Biochemist: The target is the AraC-type arabinose-binding/dimerisation domain-containing protein from Corynebacterium.

Target sequence: MTQELPIHDTSTFPARPNLESGETMHTYNLVDLAPAPSDAARPAVQRLGAHSGATIIAMTFTPGQVLADHKAAHPILVQAVAGELQFSCGDETVTLTPGMVLHLDPMVVHRVSVAADAKENGVLFLTMLTPRRD

Starting minibinder: SLLDFLQELLKTNPKLAVQNFDEFLELLNEVERENKEKGDKETKKEVDKLFIKFLQVQSEIAAEEEEQ

Computed backbone of the complex, before any changes:
Amino acid sequence: MTQELPIHDTSTFPARPNLESGETMHTYNLVDLAPAPSDAARPAVQRLGAHSGATIIAMTFTPGQVLADHKAAHPILVQAVAGELQFSCGDETVTLTPGMVLHLDPMVVHRVSVAADAKENGVLFLTMLTPRRD
Amino acid sequence: SLLDFLQELLKTNPKLAVQNFDEFLELLNEVERENKEKGDKETKKEVDKLFIKFLQVQSEIAAEEEEQ
């Protein structure tokens, strides 16, 4: 054997509390909470919260990063917090900038990117709309 | 391997993987960082595939997390 590598099993994940019940108002400063950029070909992704009716995700794209074709089981709202994001669905591409909101039906294949020649990172805010629980 | 662990975890215990969303992704990023030094194309392909699958699995079970 070459080196001492840690053994990975389910104990690798520390126990984590579920989202706190009983809270009715949740605030997120997206400028402060945008995940640090990844050096991979794909964006950094962080789930900020999972609430009744909504799952909140933020992503940071450096120029040239791509979130490859995928789909979600629920409808989503997508917004740019910073920079310019290219949102593609089929043959159409929309440039998302702060102030715009894009809605997408569930199960529609889409892709997101920031141009390789962009002058700043793109920060994406995604809200996945889930059924309410009573 | 770390990649084998993440693949098996998502297959056999997707709720645990999704409960640890950010950690799962950070470990996947670590696999890719280690692979950049090796340059193994098969590992790169599996990392990209697992990333997309994980996001799709998260979307499929998001409502179940709200029930807890």
């Amino acid at each position: 054997m070459t080196q001492e590598l840690p053994i990975h099993d389910t104990s690798t994940f520390p126990a984590r509390p579920n989202l706190e019940s009983g809270e009715t108002m949740h605030t997120y400063n997206l400028v402060d909470l945008a995940p640090a950029p990844s050096d991979a070909a794909r964006p950094a992704v962080q789930r900020l919260g999972a609430h009744s009716g909504a799952t909140i995700i933020a992503m940071t794209f450096t120029p040239g990063q791509v979130l490859a074709d995928h789909k979600a089981a629920h409808p989503i709202l997508v917004q740019a917090v910073a920079g310019e994001l290219q949102f593609s669905c089929g043959d159409e591409t929309v440039t998302l900038t702060p102030g715009m909101v894009l809605h997408l039906d569930p199960m529609v294949v889409h892709r997101v990117s920031v141009a390789a020649d962009a002058k700043e990172n793109g920060v994406l805010f995604l809200t996945m709309l889930t059924p309410r629980r009573d | 391997s770390l990649l084998d662990f993440l693949q098996e975890l998502l297959k056999t215990n997707p709720k645990l993987a999704v409960q640890n969303f950010d950690e799962f992704l950070e470990l996947l990023n670590e696999v890719e960082r280690e692979n950049k030094e090796k340059g193994d194309k098969e590992t790169k392909k599996e990392v990209d595939k697992l990333f997309i699958k994980f996001l799709q699995v998260q979307s499929e079970i998001a409502a179940e997390e709200e029930e807890q």

Structural biologist: All the structures and outcomes here come from computation, not from measurement.

Biochemist: The first variant is F51Y. F51, in the binder's fourth helix, rests against the target's R42, V45 and L67. What happens?

Structural biologist: Computed binding goes down sharply, and the variant has no reliable docked position. The added hydroxyl probably suits this largely nonpolar patch poorly, since burying it without a hydrogen-bond partner is costly.

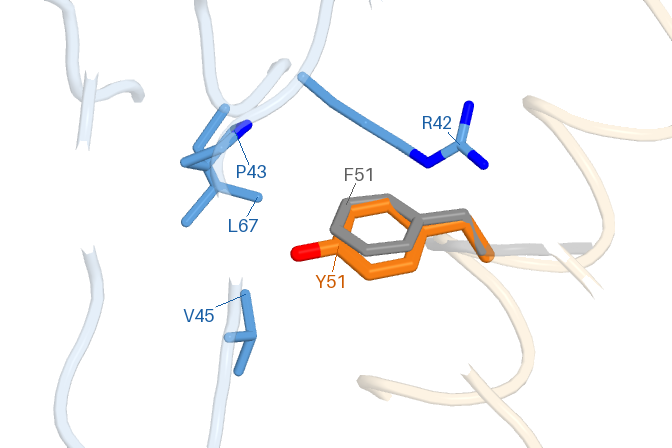
F51Y overlaid on the parent's pose near target R42, P43, V45 and L67, with the old side chain gray, the new one orange and target residues blue. Each close-up shows one of several predicted models, with close polar atoms joined by dashes; only those that persist from model to model count as bonds in the text.

Biochemist: What about E67Q? E67, in the binder's tail, only grazes target R133.

Structural biologist: Predicted binding is essentially unchanged. Glutamine makes no lasting target contact, so the negative charge seems dispensable.

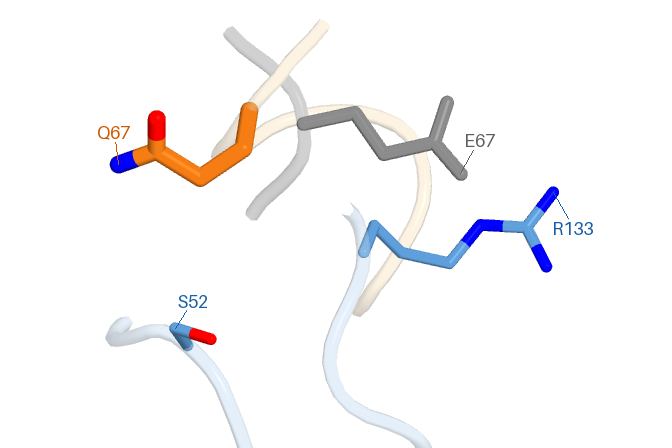
E67Q near target S52 and R133.

Biochemist: And E67Y, putting a ring in place of that same glutamate?

Structural biologist: It comes out level in the prediction. Tyrosine lies against target P131, but a contact from a presumably mobile tail may be worth little.

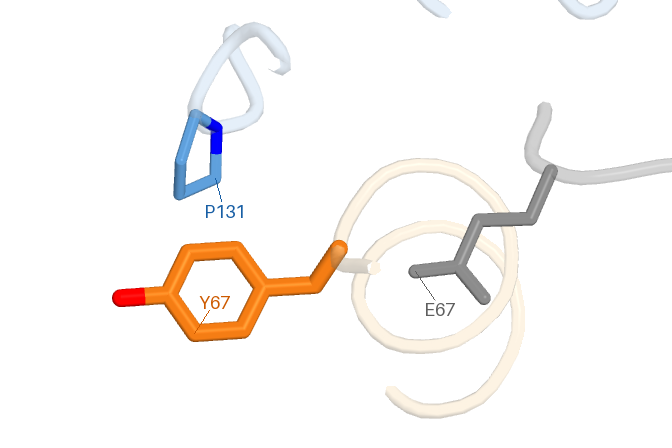
E67Y beside target P131, with the old binder overlaid on the new pose.

Biochemist: F24Y is in the binder's third helix, where F24 just brushes target F13.

Structural biologist: This variant is expected to be a much weaker binder, and its placement on the target is uncertain. So faint a contact hardly explains that. F24 may instead support the binder's own fold, where a hydroxyl could be disruptive.

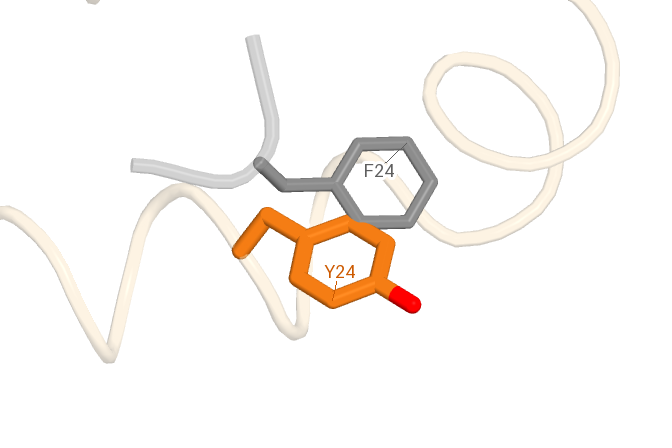
F24Y, with no target residue close enough to be drawn.

Biochemist: How does I52F fare? I52, in the fourth helix, sits against target A68 and H70.

Structural biologist: It is predicted to weaken binding, and no dependable pose emerges. The rigid ring may be too large for the space along that target loop.

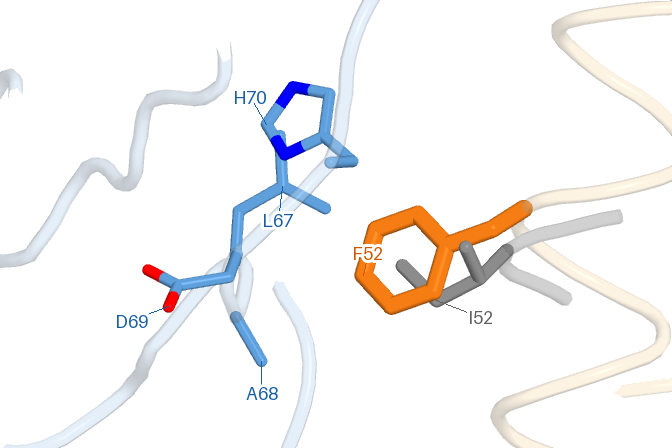
I52F beside target L67, A68, D69 and H70.

Biochemist: Along the same helix is Q58M. The glutamine lightly touches target R47, T55, I57 and M128.

Structural biologist: Computed binding holds steady. Methionine settles against target I57 and M128, so a flexible nonpolar chain appears to fit, though without a clear benefit.

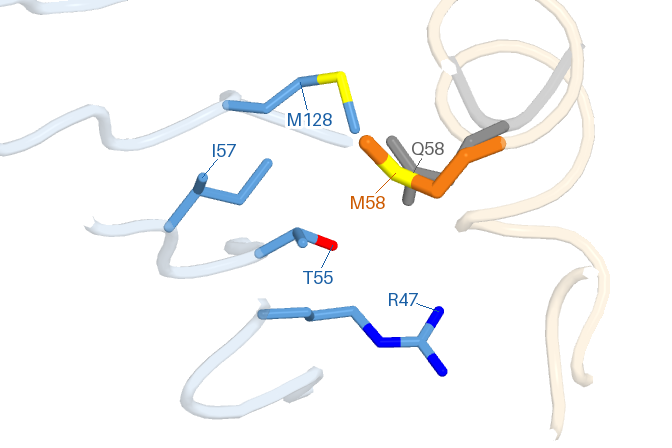
Q58M among target R47, T55, I57 and M128.

Biochemist: Q56N shortens a nearby side chain that skims target H70 and K71.

Structural biologist: That comes out behind in the prediction. Asparagine keeps only a faint touch on K71, perhaps for lack of reach. Farther off, binder L2 loses target H8, binder F5 loses target D9, and binder E23 loses its salt bridge to target R16, suggesting a shift in the whole fit.

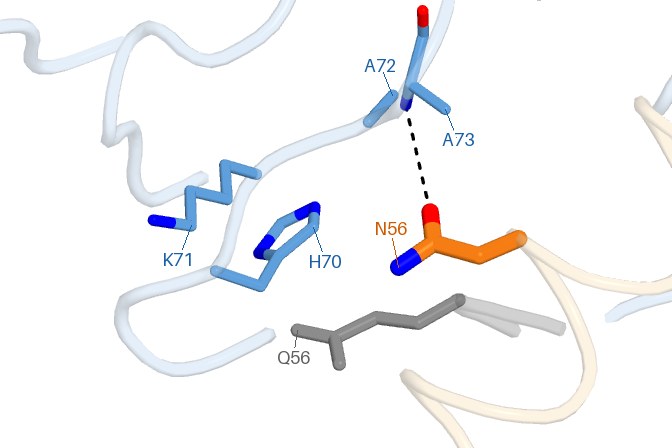
Q56N alongside target H70, K71, A72 and A73.

Biochemist: In the binder's first helix, F5 lies against target H8, D9, T10 and F13. What does F5N do?

Structural biologist: Expected affinity stays about the same. Asparagine merely grazes H8, and several other contacts go, including binder L27 with target F13. However, binder L9 and L27 pick up target I7, so this loop-rich end of the target may rearrange to compensate.

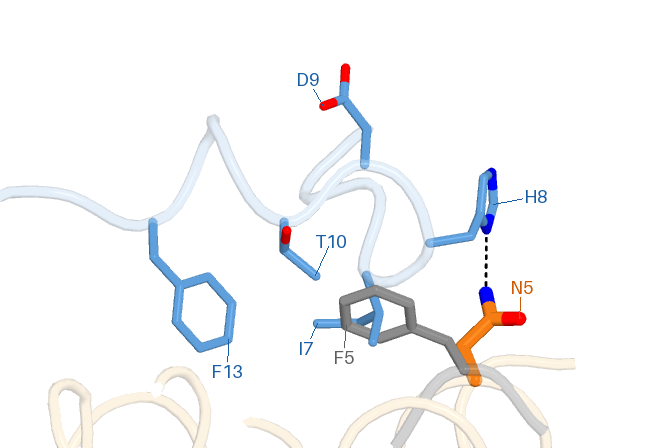
F5N near target I7, H8, D9, T10 and F13.

Biochemist: And R33K, in the third helix? The arginine scarcely reaches target D39.

Structural biologist: The prediction hardly moves. Lysine keeps the charge but has no stable target contact, which suggests a peripheral position.

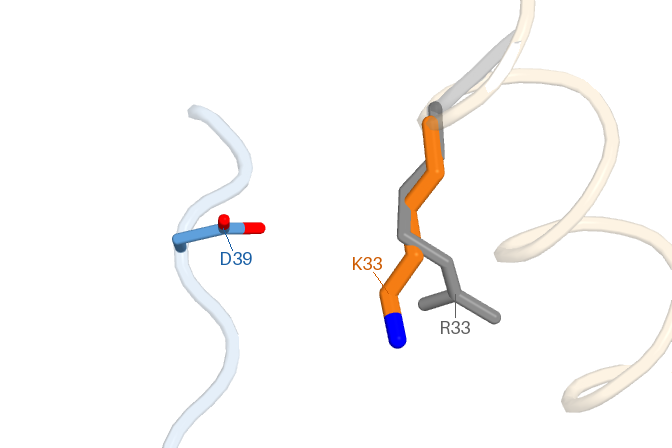
R33K near target D39.

Biochemist: E65I is in the tail, where E65 has no consistent contact with the target.

Structural biologist: Computed binding goes up greatly, and this becomes the parent sequence. Isoleucine itself only brushes target R47, A50 and R133. But binder E67 now forms a backbone-to-backbone hydrogen bond with A50, and the backbone of binder Q19 bonds to R47, although the salt bridge from binder E23 to target R16 is lost. The branched, nonpolar residue may steady the tail so that it can lie along the target.

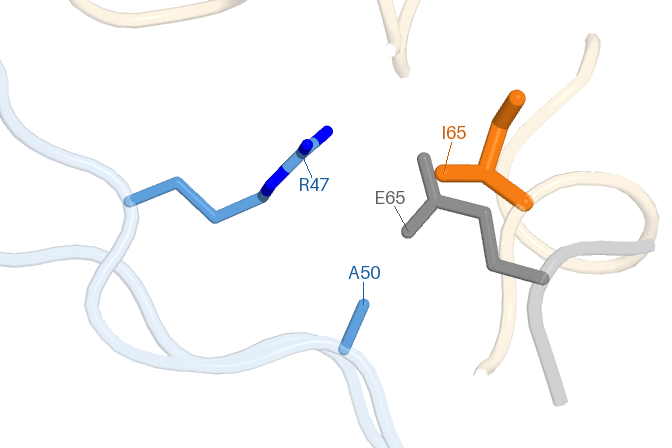
E65I near target R47 and A50.

Biochemist: On that parent, what about E23D? E23, in the third helix, leans on target F13.

Structural biologist: No real change in affinity is expected. Aspartate still leans on F13, and with the R16 salt bridge already gone, the extra length probably matters little.

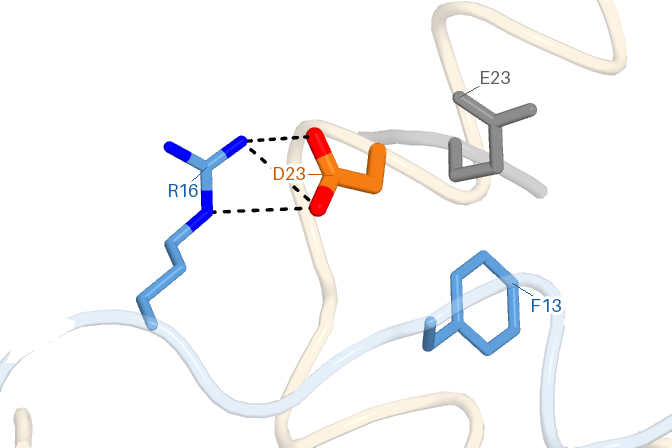
E23D with target F13 and R16.

Biochemist: Q58F returns to the glutamine that lightly touches target R47, T55, I57 and M128.

Structural biologist: It is expected to reduce affinity severely. The ring presses against those residues, and new contacts appear with target A73, T130 and T55. Yet binder E67 loses its backbone pairing with target A50, binder Q56 its hydrogen bond to target K71, and binder D22 its contact with target Q46. A rigid ring may push the helix out of place where methionine could adapt, though methionine was assessed on the earlier parent.

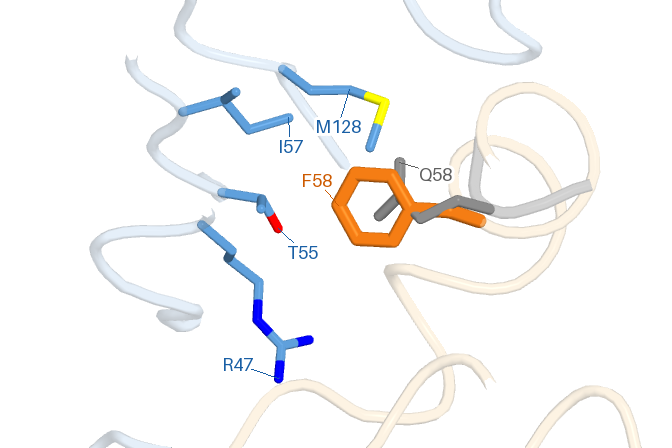
Q58F among target R47, T55, I57 and M128.

Biochemist: Next is D22N. D22, early in the third helix, rests on target Q46 and hydrogen-bonds to the backbone of target R47.

Structural biologist: This is predicted to strengthen binding, so it joins E65I in the parent sequence. Asparagine keeps those interactions, while binder F21 loses touch with Q46, so the contacts don't explain the gain. Possibly a neutral amide is easier to bury against that strand than a carboxylate.

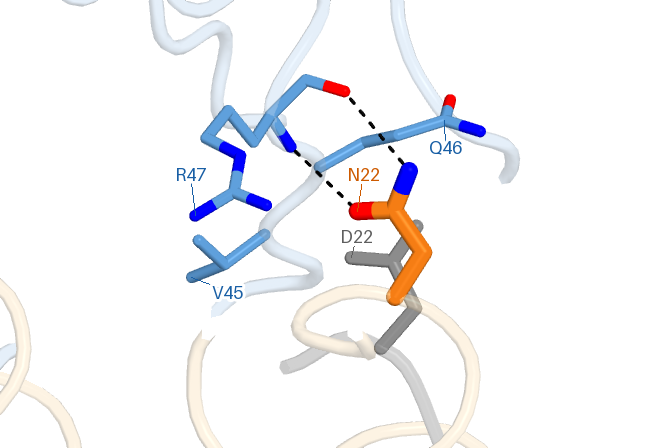
D22N against target V45, Q46 and R47.

Biochemist: What about F24T, removing the ring that brushes target F13?

Structural biologist: The variant is expected to be a weaker binder. Threonine still brushes F13. Binder L55 gains target L67 and binder Q58 bonds to target R47, but hydrogen bonds from binder N29 to target R42 and from binder A63 to target R133 disappear. Together with the tyrosine result, this suggests that phenylalanine helps hold the binder's helices in position.

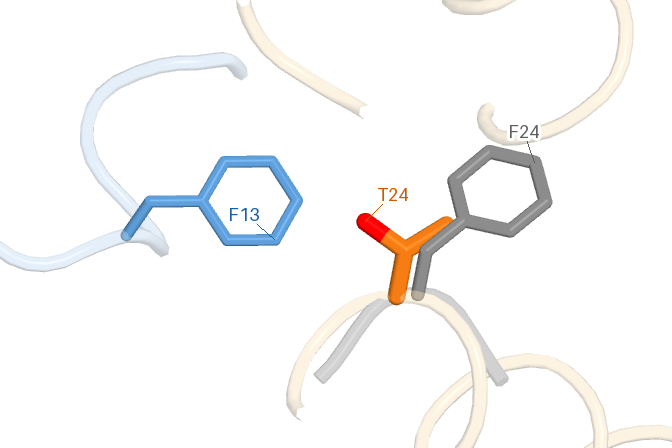
F24T near target F13.

Biochemist: E32D shortens a third-helix residue that forms a salt bridge with target R42.

Structural biologist: Computed binding stays where it is. Aspartate keeps the bridge, presumably because the long arginine can meet either acid.

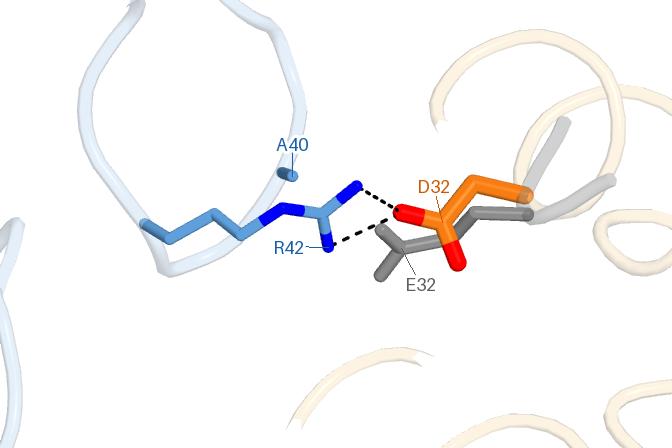
E32D with target A40 and R42.

Biochemist: And E67D? In this parent, E67 rests on target A50 and hydrogen-bonds to its backbone, partly through its own backbone.

Structural biologist: It comes out even in the prediction. Aspartate preserves those interactions and adds target G49, while binder Q19 slips off target R16. Backbone pairing probably depends little on side-chain length.

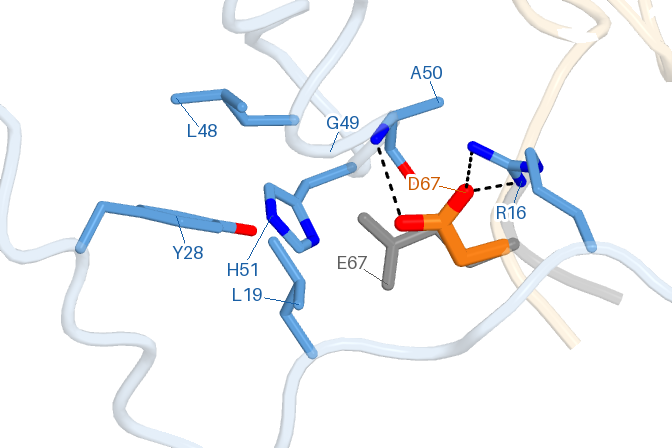
E67D near target G49, A50 and H51.

Biochemist: A62L is late in the fourth helix. The alanine makes glancing contact with target T55, H74, M128, T130 and R133.

Structural biologist: Computed binding goes down. Leucine sits on T55, and binder Q58 gains a hydrogen bond to target R47. But backbone hydrogen bonds from binder Q19, A63 and E67 to target R47, R133 and A50, respectively, are lost. The extra bulk likely props the helix end and tail away from the target.

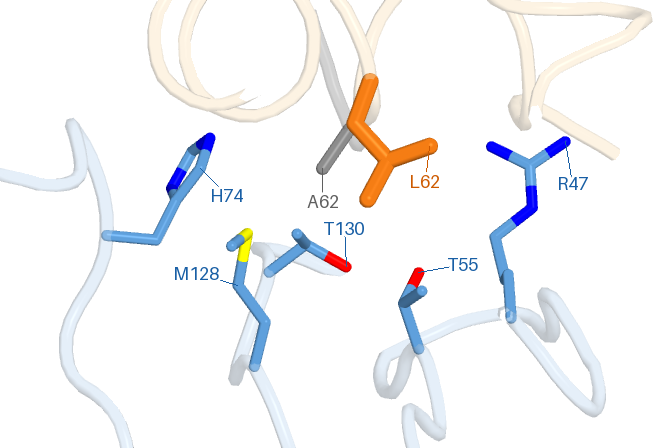
A62L among target R47, T55, H74, M128 and T130.

Biochemist: What about V47I? V47, in the binder's fourth helix, is just within reach of target R42.

Structural biologist: Its predicted affinity is much like the parent's. Isoleucine touches R42 just as lightly, so there seems to be room for the added carbon. Binder Q19 loses target R16, with little apparent cost.

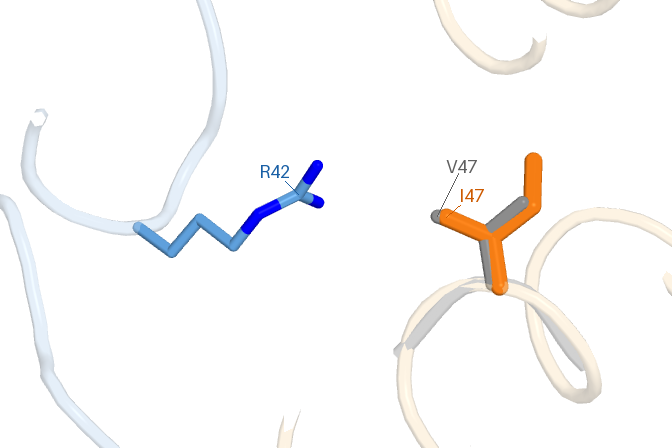
V47I near target R42.

Biochemist: Which design comes out best overall?

Structural biologist: D22N+E65I, which is expected to be a far stronger binder than the starting design and has a confidently modelled interface.

Final sequence: SLLDFLQELLKTNPKLAVQNFNEFLELLNEVERENKEKGDKETKKEVDKLFIKFLQVQSEIAAEIEEQ

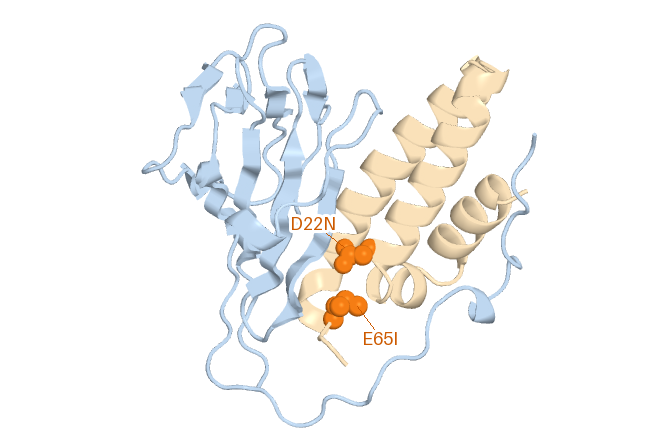
The final complex, with the target pale blue, the binder pale orange and the side chains that differ from the start as orange spheres.

Biochemist: So what does this target want from a binder?

Structural biologist: The predictions favor a snug fourth helix: phenylalanine at binder position 51 against target R42, V45 and L67, isoleucine at 52 against A68 and H70, and glutamine at 56, long enough to reach the K71 backbone. They favor neutral asparagine at 22 beside the target's Q46–R47 strand, and isoleucine at 65, in a tail that makes backbone hydrogen bonds to target A50 and R133. Binder E32 and D48 pair with target R42, and either acid serves at 32.

Binder positions 5, 23, 33, 47 and 67 tolerate the replacements tried. The predictions favor keeping phenylalanine at 24 and alanine at 62, and avoiding a hydroxyl on the ring at 24 or 51 and aromatic bulk at 52 or 58. Here a larger side chain can gain local contacts and still lower computed binding, apparently by disturbing hydrogen bonds elsewhere.